Nanobody substitutions against translation initiation factor 1A

Target, translation initiation factor 1A from Thermoplasmata (possibly a single domain): MFAIADQLLGGSRIHVVCDDKKSRMARIPGKMKRKARVRAGDLLIIRPWDIQDEKADIVFRYSRTQASSLSRRKMLPEEINVF

Starting nanobody, numbered sequentially along the chain: EVQLVESGGGLVQPGGSLRLSCAASGFDFSKYWMYWVRQAPGKGLEWVATITKDGSDQYYVDSVKGRFTISRDNAKKSLYLQMNSLRAEDTAVYYCARERVIKKLGGVPVLSDEYRGQGTLVTVSS

All structures and binding outcomes here come from computation, and none has been measured.

1. The binder's Arg100 goes to Ile and Val110 to Lys, both in CDR3. The variant ranks worse than the starting design, which remains the reference, the best design so far. Arg100 forms a salt bridge and backbone hydrogen bonds with target Asp6, while Val110 only grazes target Val82. The variant cannot be placed reliably, but Ile has no charge to pair with a carboxylate, a plausible cost.

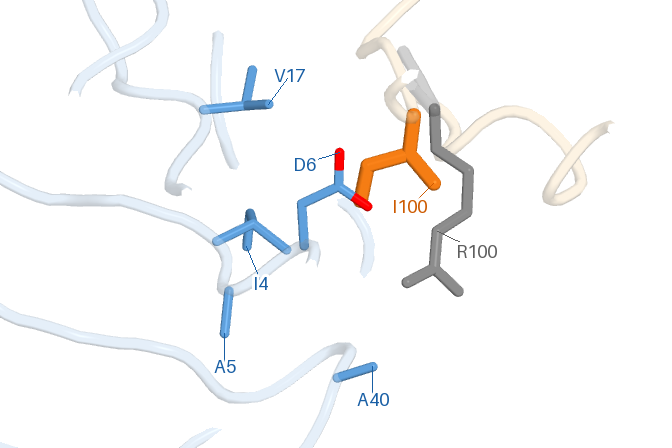
Arg100 to Ile near target Ile4, Asp6 and Val17, with the old side chain gray, the new one orange and target residues blue. Only one of the repeated predictions is pictured each time, with dashes for its possible hydrogen bonds; only those that persist from model to model count as bonds in the text.

2. With Glu99 to Tyr and Ile102 to Tyr in CDR3, computed binding goes down sharply. In the reference, Glu99 hydrogen-bonds to target His15 and Ser23, and Ile102 rests against target Glu79 and Ile80. The new contacts are uncertain. Removing Glu99 should ease repulsion from target Asp6, but lost hydrogen bonds or two bulky rings may outweigh that relief.

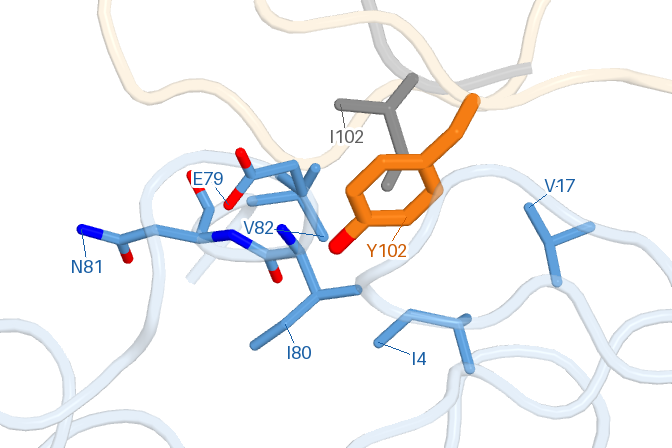
Ile102 to Tyr beside target Ile4, Val17, Glu79 and Ile80.

3. Trp33 to His in CDR1 and Pro109 to Ile in CDR3 give a far poorer predicted binder. The broad indole of Trp33 covers target His15, Ser23, Arg24 and Met25, and Pro109 meets target Glu78 and Asn81. No dependable pose emerges. His probably covers less of this strand surface, though losing proline's rigidity could also matter.

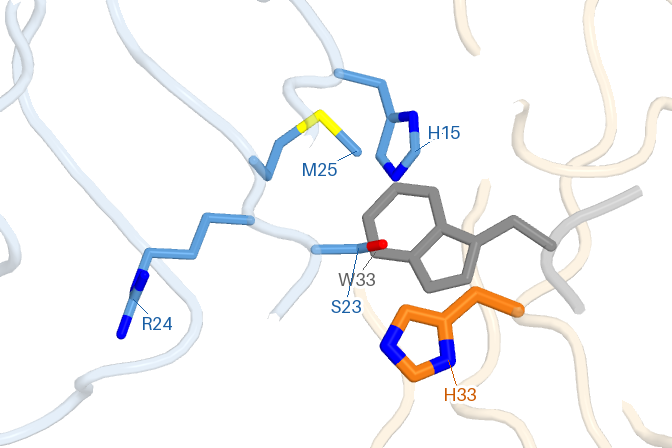
Trp33 to His with target His15, Ser23, Arg24 and Met25.

4. Gly106 to Val and Val108 to Ser, both in CDR3, make a variant that ranks better and becomes the reference. Neither position holds a steady target contact before or after. Elsewhere, binder Ile102 gains packing against target Val82, and binder Pro109 loses its contact with target Asn81. The benefit may be indirect, since replacing glycine narrows the shapes a loop can take, but neither substitution can be credited alone.

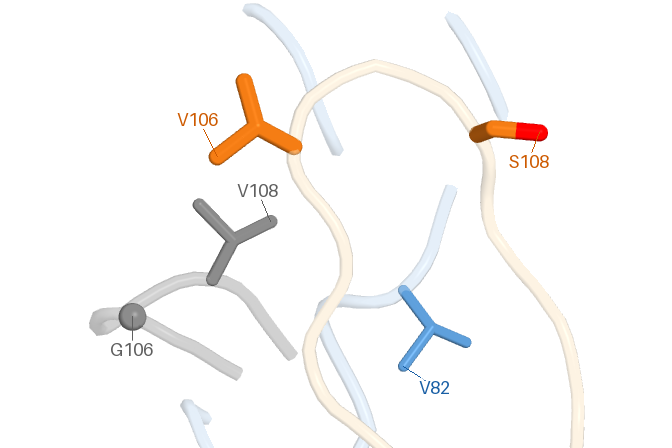
Gly106 to Val and Val108 to Ser with target Val82, the earlier binder superimposed on the variant's pose.

5. This variant combines Ile102 to Lys, Lys103 to Ala and Leu111 to Tyr in CDR3, and by the model it is less likely to bind. Ile102 in the reference occupies a largely nonpolar target patch of Ile4, Val17, Glu79, Ile80 and Val82. Lys103 and Leu111 merely brush target Val82 and Ile4, respectively. The variant's placement is unresolved, but burying a lysine charge in that patch could be costly.

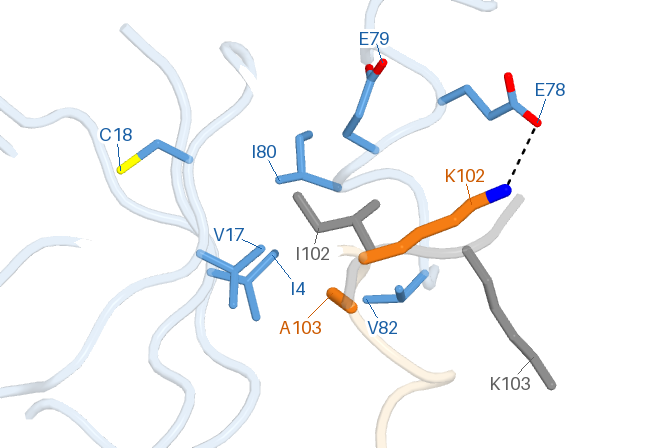
Ile102 to Lys and Lys103 to Ala near target Ile4, Val17, Glu79, Ile80 and Val82.

6. Tyr59 to Gln in CDR2, with Val110 to Ile and Leu111 to His in CDR3, ranks far worse. Tyr59 lies against target Leu9, Arg13 and Met25, whose side chains offer nonpolar surface to a ring, whereas the other two residues hardly reach the target. Lost aromatic packing is the simplest inference, with no trustworthy pose to confirm it.

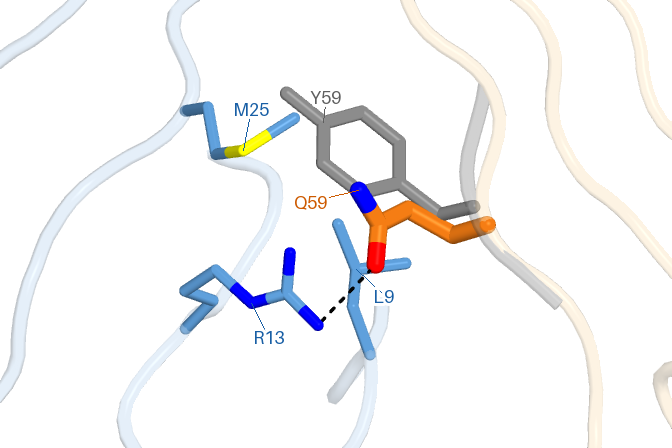
Tyr59 to Gln beside target Leu9, Arg13 and Met25.

7. Glu99 to Thr and Val110 to Ile are together predicted to destabilize the complex greatly. Glu99 both packs against target His15 and hydrogen-bonds to it and to Ser23, while Val110 is peripheral. The model cannot settle on a pose. Thr is polar, but it is neutral and may be too short to reach both partners.

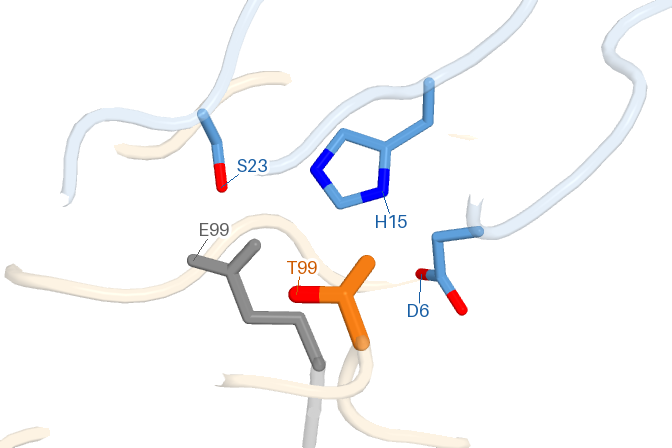
Glu99 to Thr with target Asp6, His15 and Ser23.

8. Arg100 to Asn, Ile102 to Phe and Pro109 to Leu yield a much poorer predicted binder. Asn cannot keep the salt bridge from Arg100 to target Asp6, and Phe may fit badly where Ile102 meets target Val17 and Ile80. Pro109 by now only skims target Val82. With the new geometry uncertain, these effects cannot be separated.

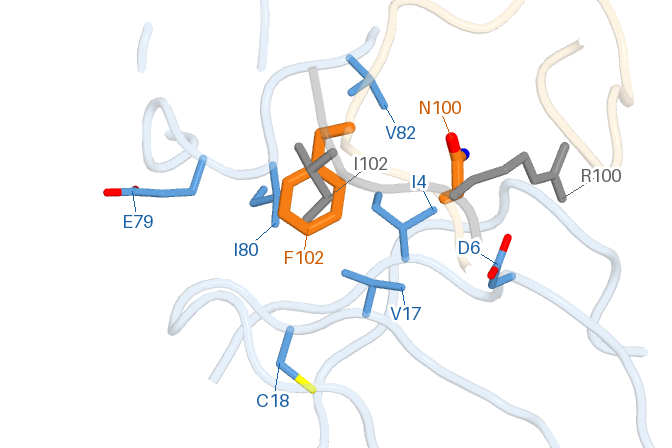
Ile102 to Phe and Arg100 to Asn near target Ile4, Asp6, Val17 and Ile80.

9. After Tyr59 to Asn, Ile102 to Leu and Leu111 to Tyr, computed binding falls steeply, and no reliable pose is found. As in variant 6, an amide replaces the ring lying on target Leu9, Arg13 and Met25. Leu keeps position 102 nonpolar but branches differently, which may alter its fit. Leu111 has only a glancing contact with target Ile4, yet it changes in both variants and could contribute.

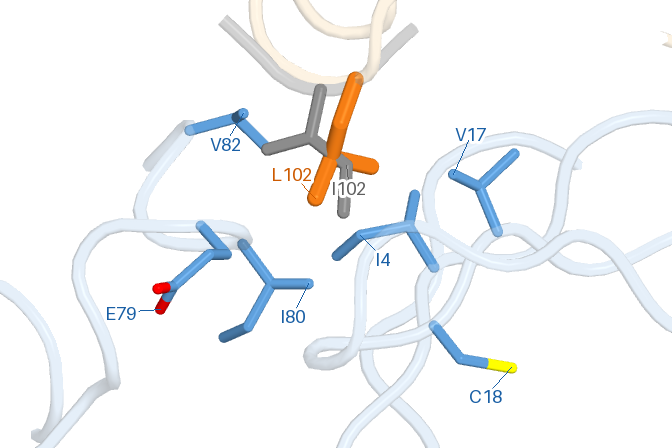
Ile102 to Leu among target Ile4, Val17, Ile80 and Val82.

10. The pair Arg100 to Gln and Ile102 to Arg ranks far worse. Net charge is unchanged, but the arginine leaves the position paired with target Asp6 for one facing target Ile4, Val17 and Ile80. Although the new contacts are unknown, this suggests that where a charge sits matters more than the total.

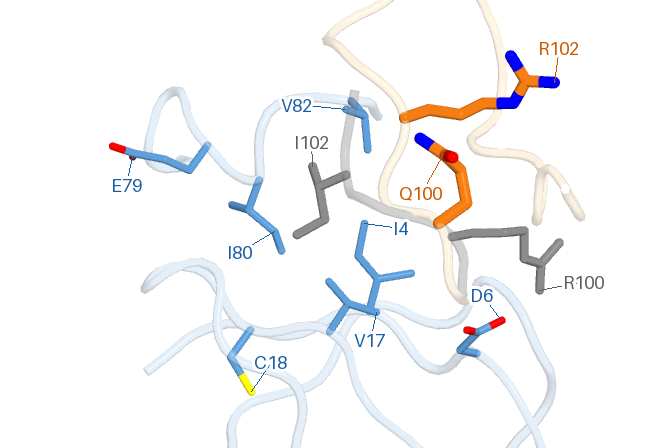
Ile102 to Arg and Arg100 to Gln, superimposed on the earlier pose, with target Asp6, Val17 and Ile80.

11. Glu99 to Leu, Ile102 to Phe and Leu105 to Tyr leave the nanobody much less likely to bind, by the model. A leucine side chain cannot make the hydrogen bonds of Glu99 to target His15 and Ser23, and Phe may again crowd the patch around target Val17. Leu105, also in CDR3, has no persistent contact in the reference, and the pose is too uncertain to show what Tyr does there.

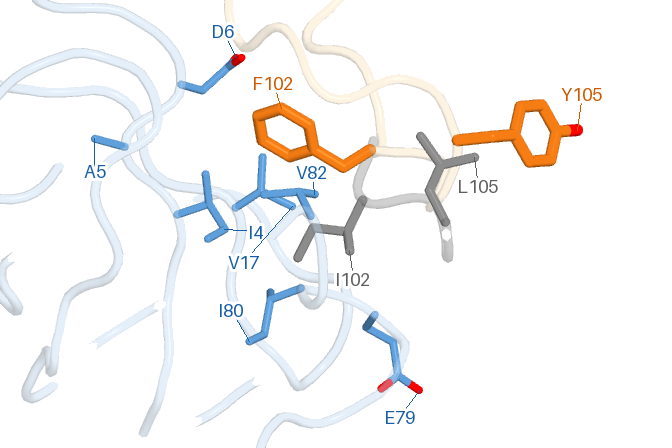
Ile102 to Phe and Leu105 to Tyr near target Ile4, Asp6, Val17 and Val82.

12. Trp33 to Met with Glu99 to Thr is predicted to destabilize the complex strongly. Both original residues engage target His15 and Ser23, so this site loses a flat ring and a hydrogen-bonding carboxylate at once. The variant has no well-defined placement, and flexible Met and short Thr probably make poor stand-ins.

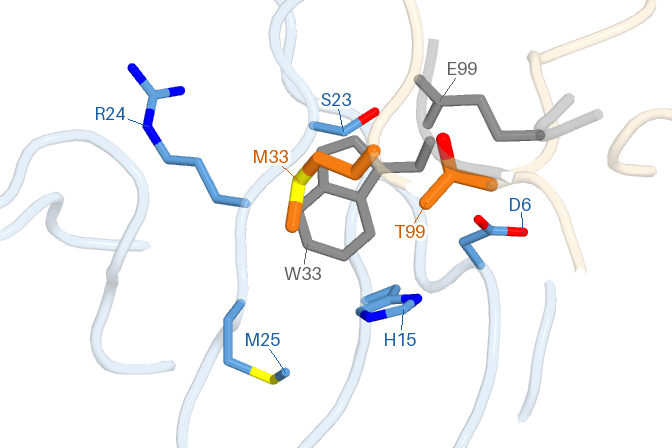
Trp33 to Met and Glu99 to Thr with target His15, Ser23, Arg24 and Met25.

13. With Val101 to Thr, Ile102 to Pro and Gly107 to Asn in CDR3, computed binding goes up sharply, and this variant becomes the reference. Pro102 keeps only target Val17 and Ile80 from the isoleucine's partners. Position 101 still makes no steady contact, and Asn107 brushes target Val82 where Gly had no lasting partner. Binder Val106 now packs against target Ile4, and binder Leu105 lies on target Ile4, Asp6 and Val17. Proline's constrained backbone may help present these neighbours, though the three substitutions are only tested together.

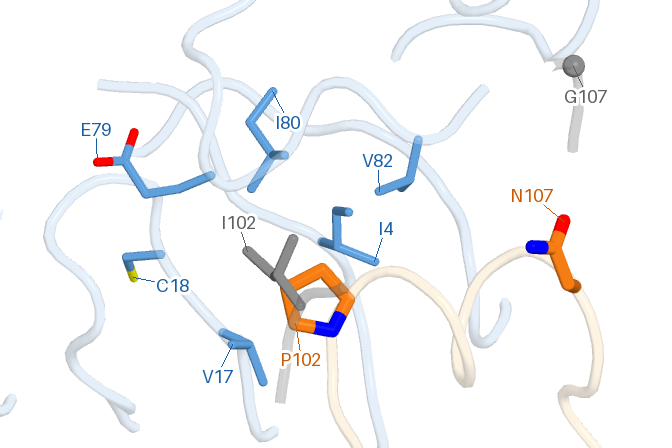
Ile102 to Pro and Gly107 to Asn near target Ile4, Val17, Ile80 and Val82.

14. Lys103 to Arg and Val110 to Pro produce a far poorer predicted binder. In the reference, Lys103 leans on target Val82, and Val110 has no regular target contact. The variant cannot be positioned with confidence. Arg keeps the charge but has a broader tip, and Pro restricts the backbone, so either might disturb the loop's fit.

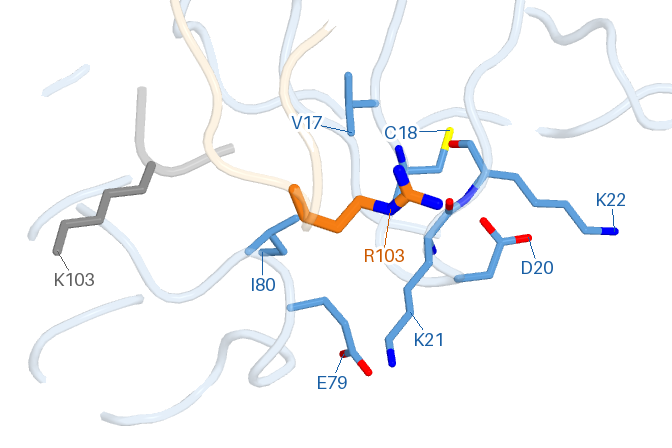
Lys103 to Arg, superimposed on the earlier pose, with target Val17, Asp20, Glu79 and Ile80.

15. The variant carrying Thr50 to Tyr in CDR2 and Pro102 to Asp ranks far worse. Compact Thr50 touches target Leu9, where a tyrosine may lack room. Asp would bring a carboxylate to target Val17 and Ile80, near acidic Glu79, while removing the proline ring. Both explanations are inferences, as no credible pose is obtained.

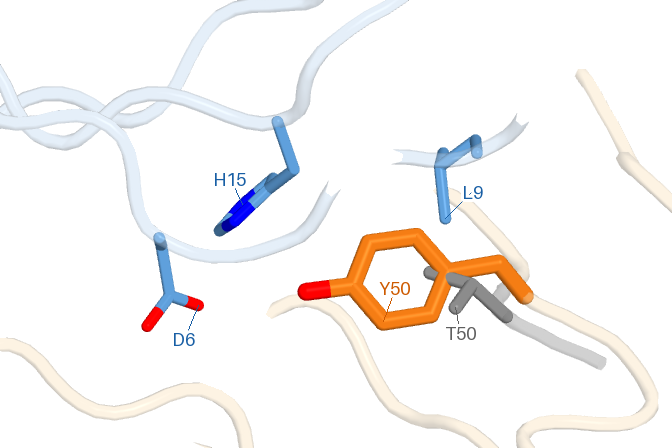
Thr50 to Tyr beside target Asp6, Leu9 and His15.

16. Gln58 to Lys in CDR2, Lys103 to Arg and Leu105 to Ile make binding much less likely, by the model. The pose shifts, with position 58 still lacking a steady contact. Arg103 exchanges target Val82 for packing against Glu78 and a backbone-to-backbone hydrogen bond with Glu79, and binder Tyr35 gains contacts with target Asp6, Gln7 and His15. However, Ile105 loses the leucine's packing, binder Val106 leaves target Ile4 and Val82, and binder Trp33 leaves target Met25. The new hydrogen bonds apparently do not repay the lost nonpolar contact.

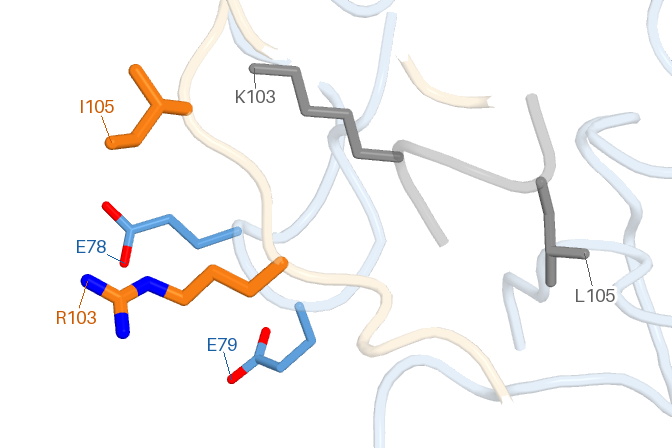
Leu105 to Ile and Lys103 to Arg with target Glu78 and Glu79, the earlier binder superimposed on the variant's pose.

The best design overall is variant 13, which carries Val101 to Thr, Ile102 to Pro, Gly106 to Val, Gly107 to Asn and Val108 to Ser. It ranks far better than the start, and its predicted interface is moderately confident.

Final sequence: EVQLVESGGGLVQPGGSLRLSCAASGFDFSKYWMYWVRQAPGKGLEWVATITKDGSDQYYVDSVKGRFTISRDNAKKSLYLQMNSLRAEDTAVYYCARERTPKKLVNSPVLSDEYRGQGTLVTVSS

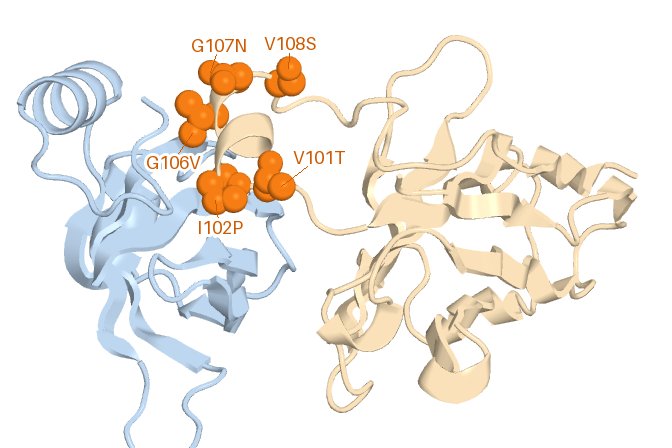
The whole final complex, with the target pale blue, the binder pale orange and side chains that differ from the start as orange spheres.

The predictions favor aromatic binder residues over the target's strands: Trp33 on His15, Ser23, Arg24 and Met25, and Tyr59 on Arg13, Met25 and the loop residue Leu9. Binder Trp47 and a small Thr50 also meet target Leu9. The favored polar contacts are binder Glu99, hydrogen-bonded to target His15 and Ser23, and binder Arg100, paired with target Asp6. Further along CDR3, Pro102, Lys103, Leu105 and Val106 supply aliphatic surface for the target's nonpolar patch of Ile4, Val17, Ile80, Val82 and Phe83.

The predictions argue against shrinking the binder's aromatics at 33 and 59, replacing Glu99 or Arg100, putting a charge or an aromatic ring at 102, or trading loop packing for polar contacts. Because every variant combines substitutions, these preferences are inferred. Both predicted gains keep positions 33, 59, 99 and 100 intact and include replacing a CDR3 glycine, which favors preserving those anchors while adjusting the shape of the loop.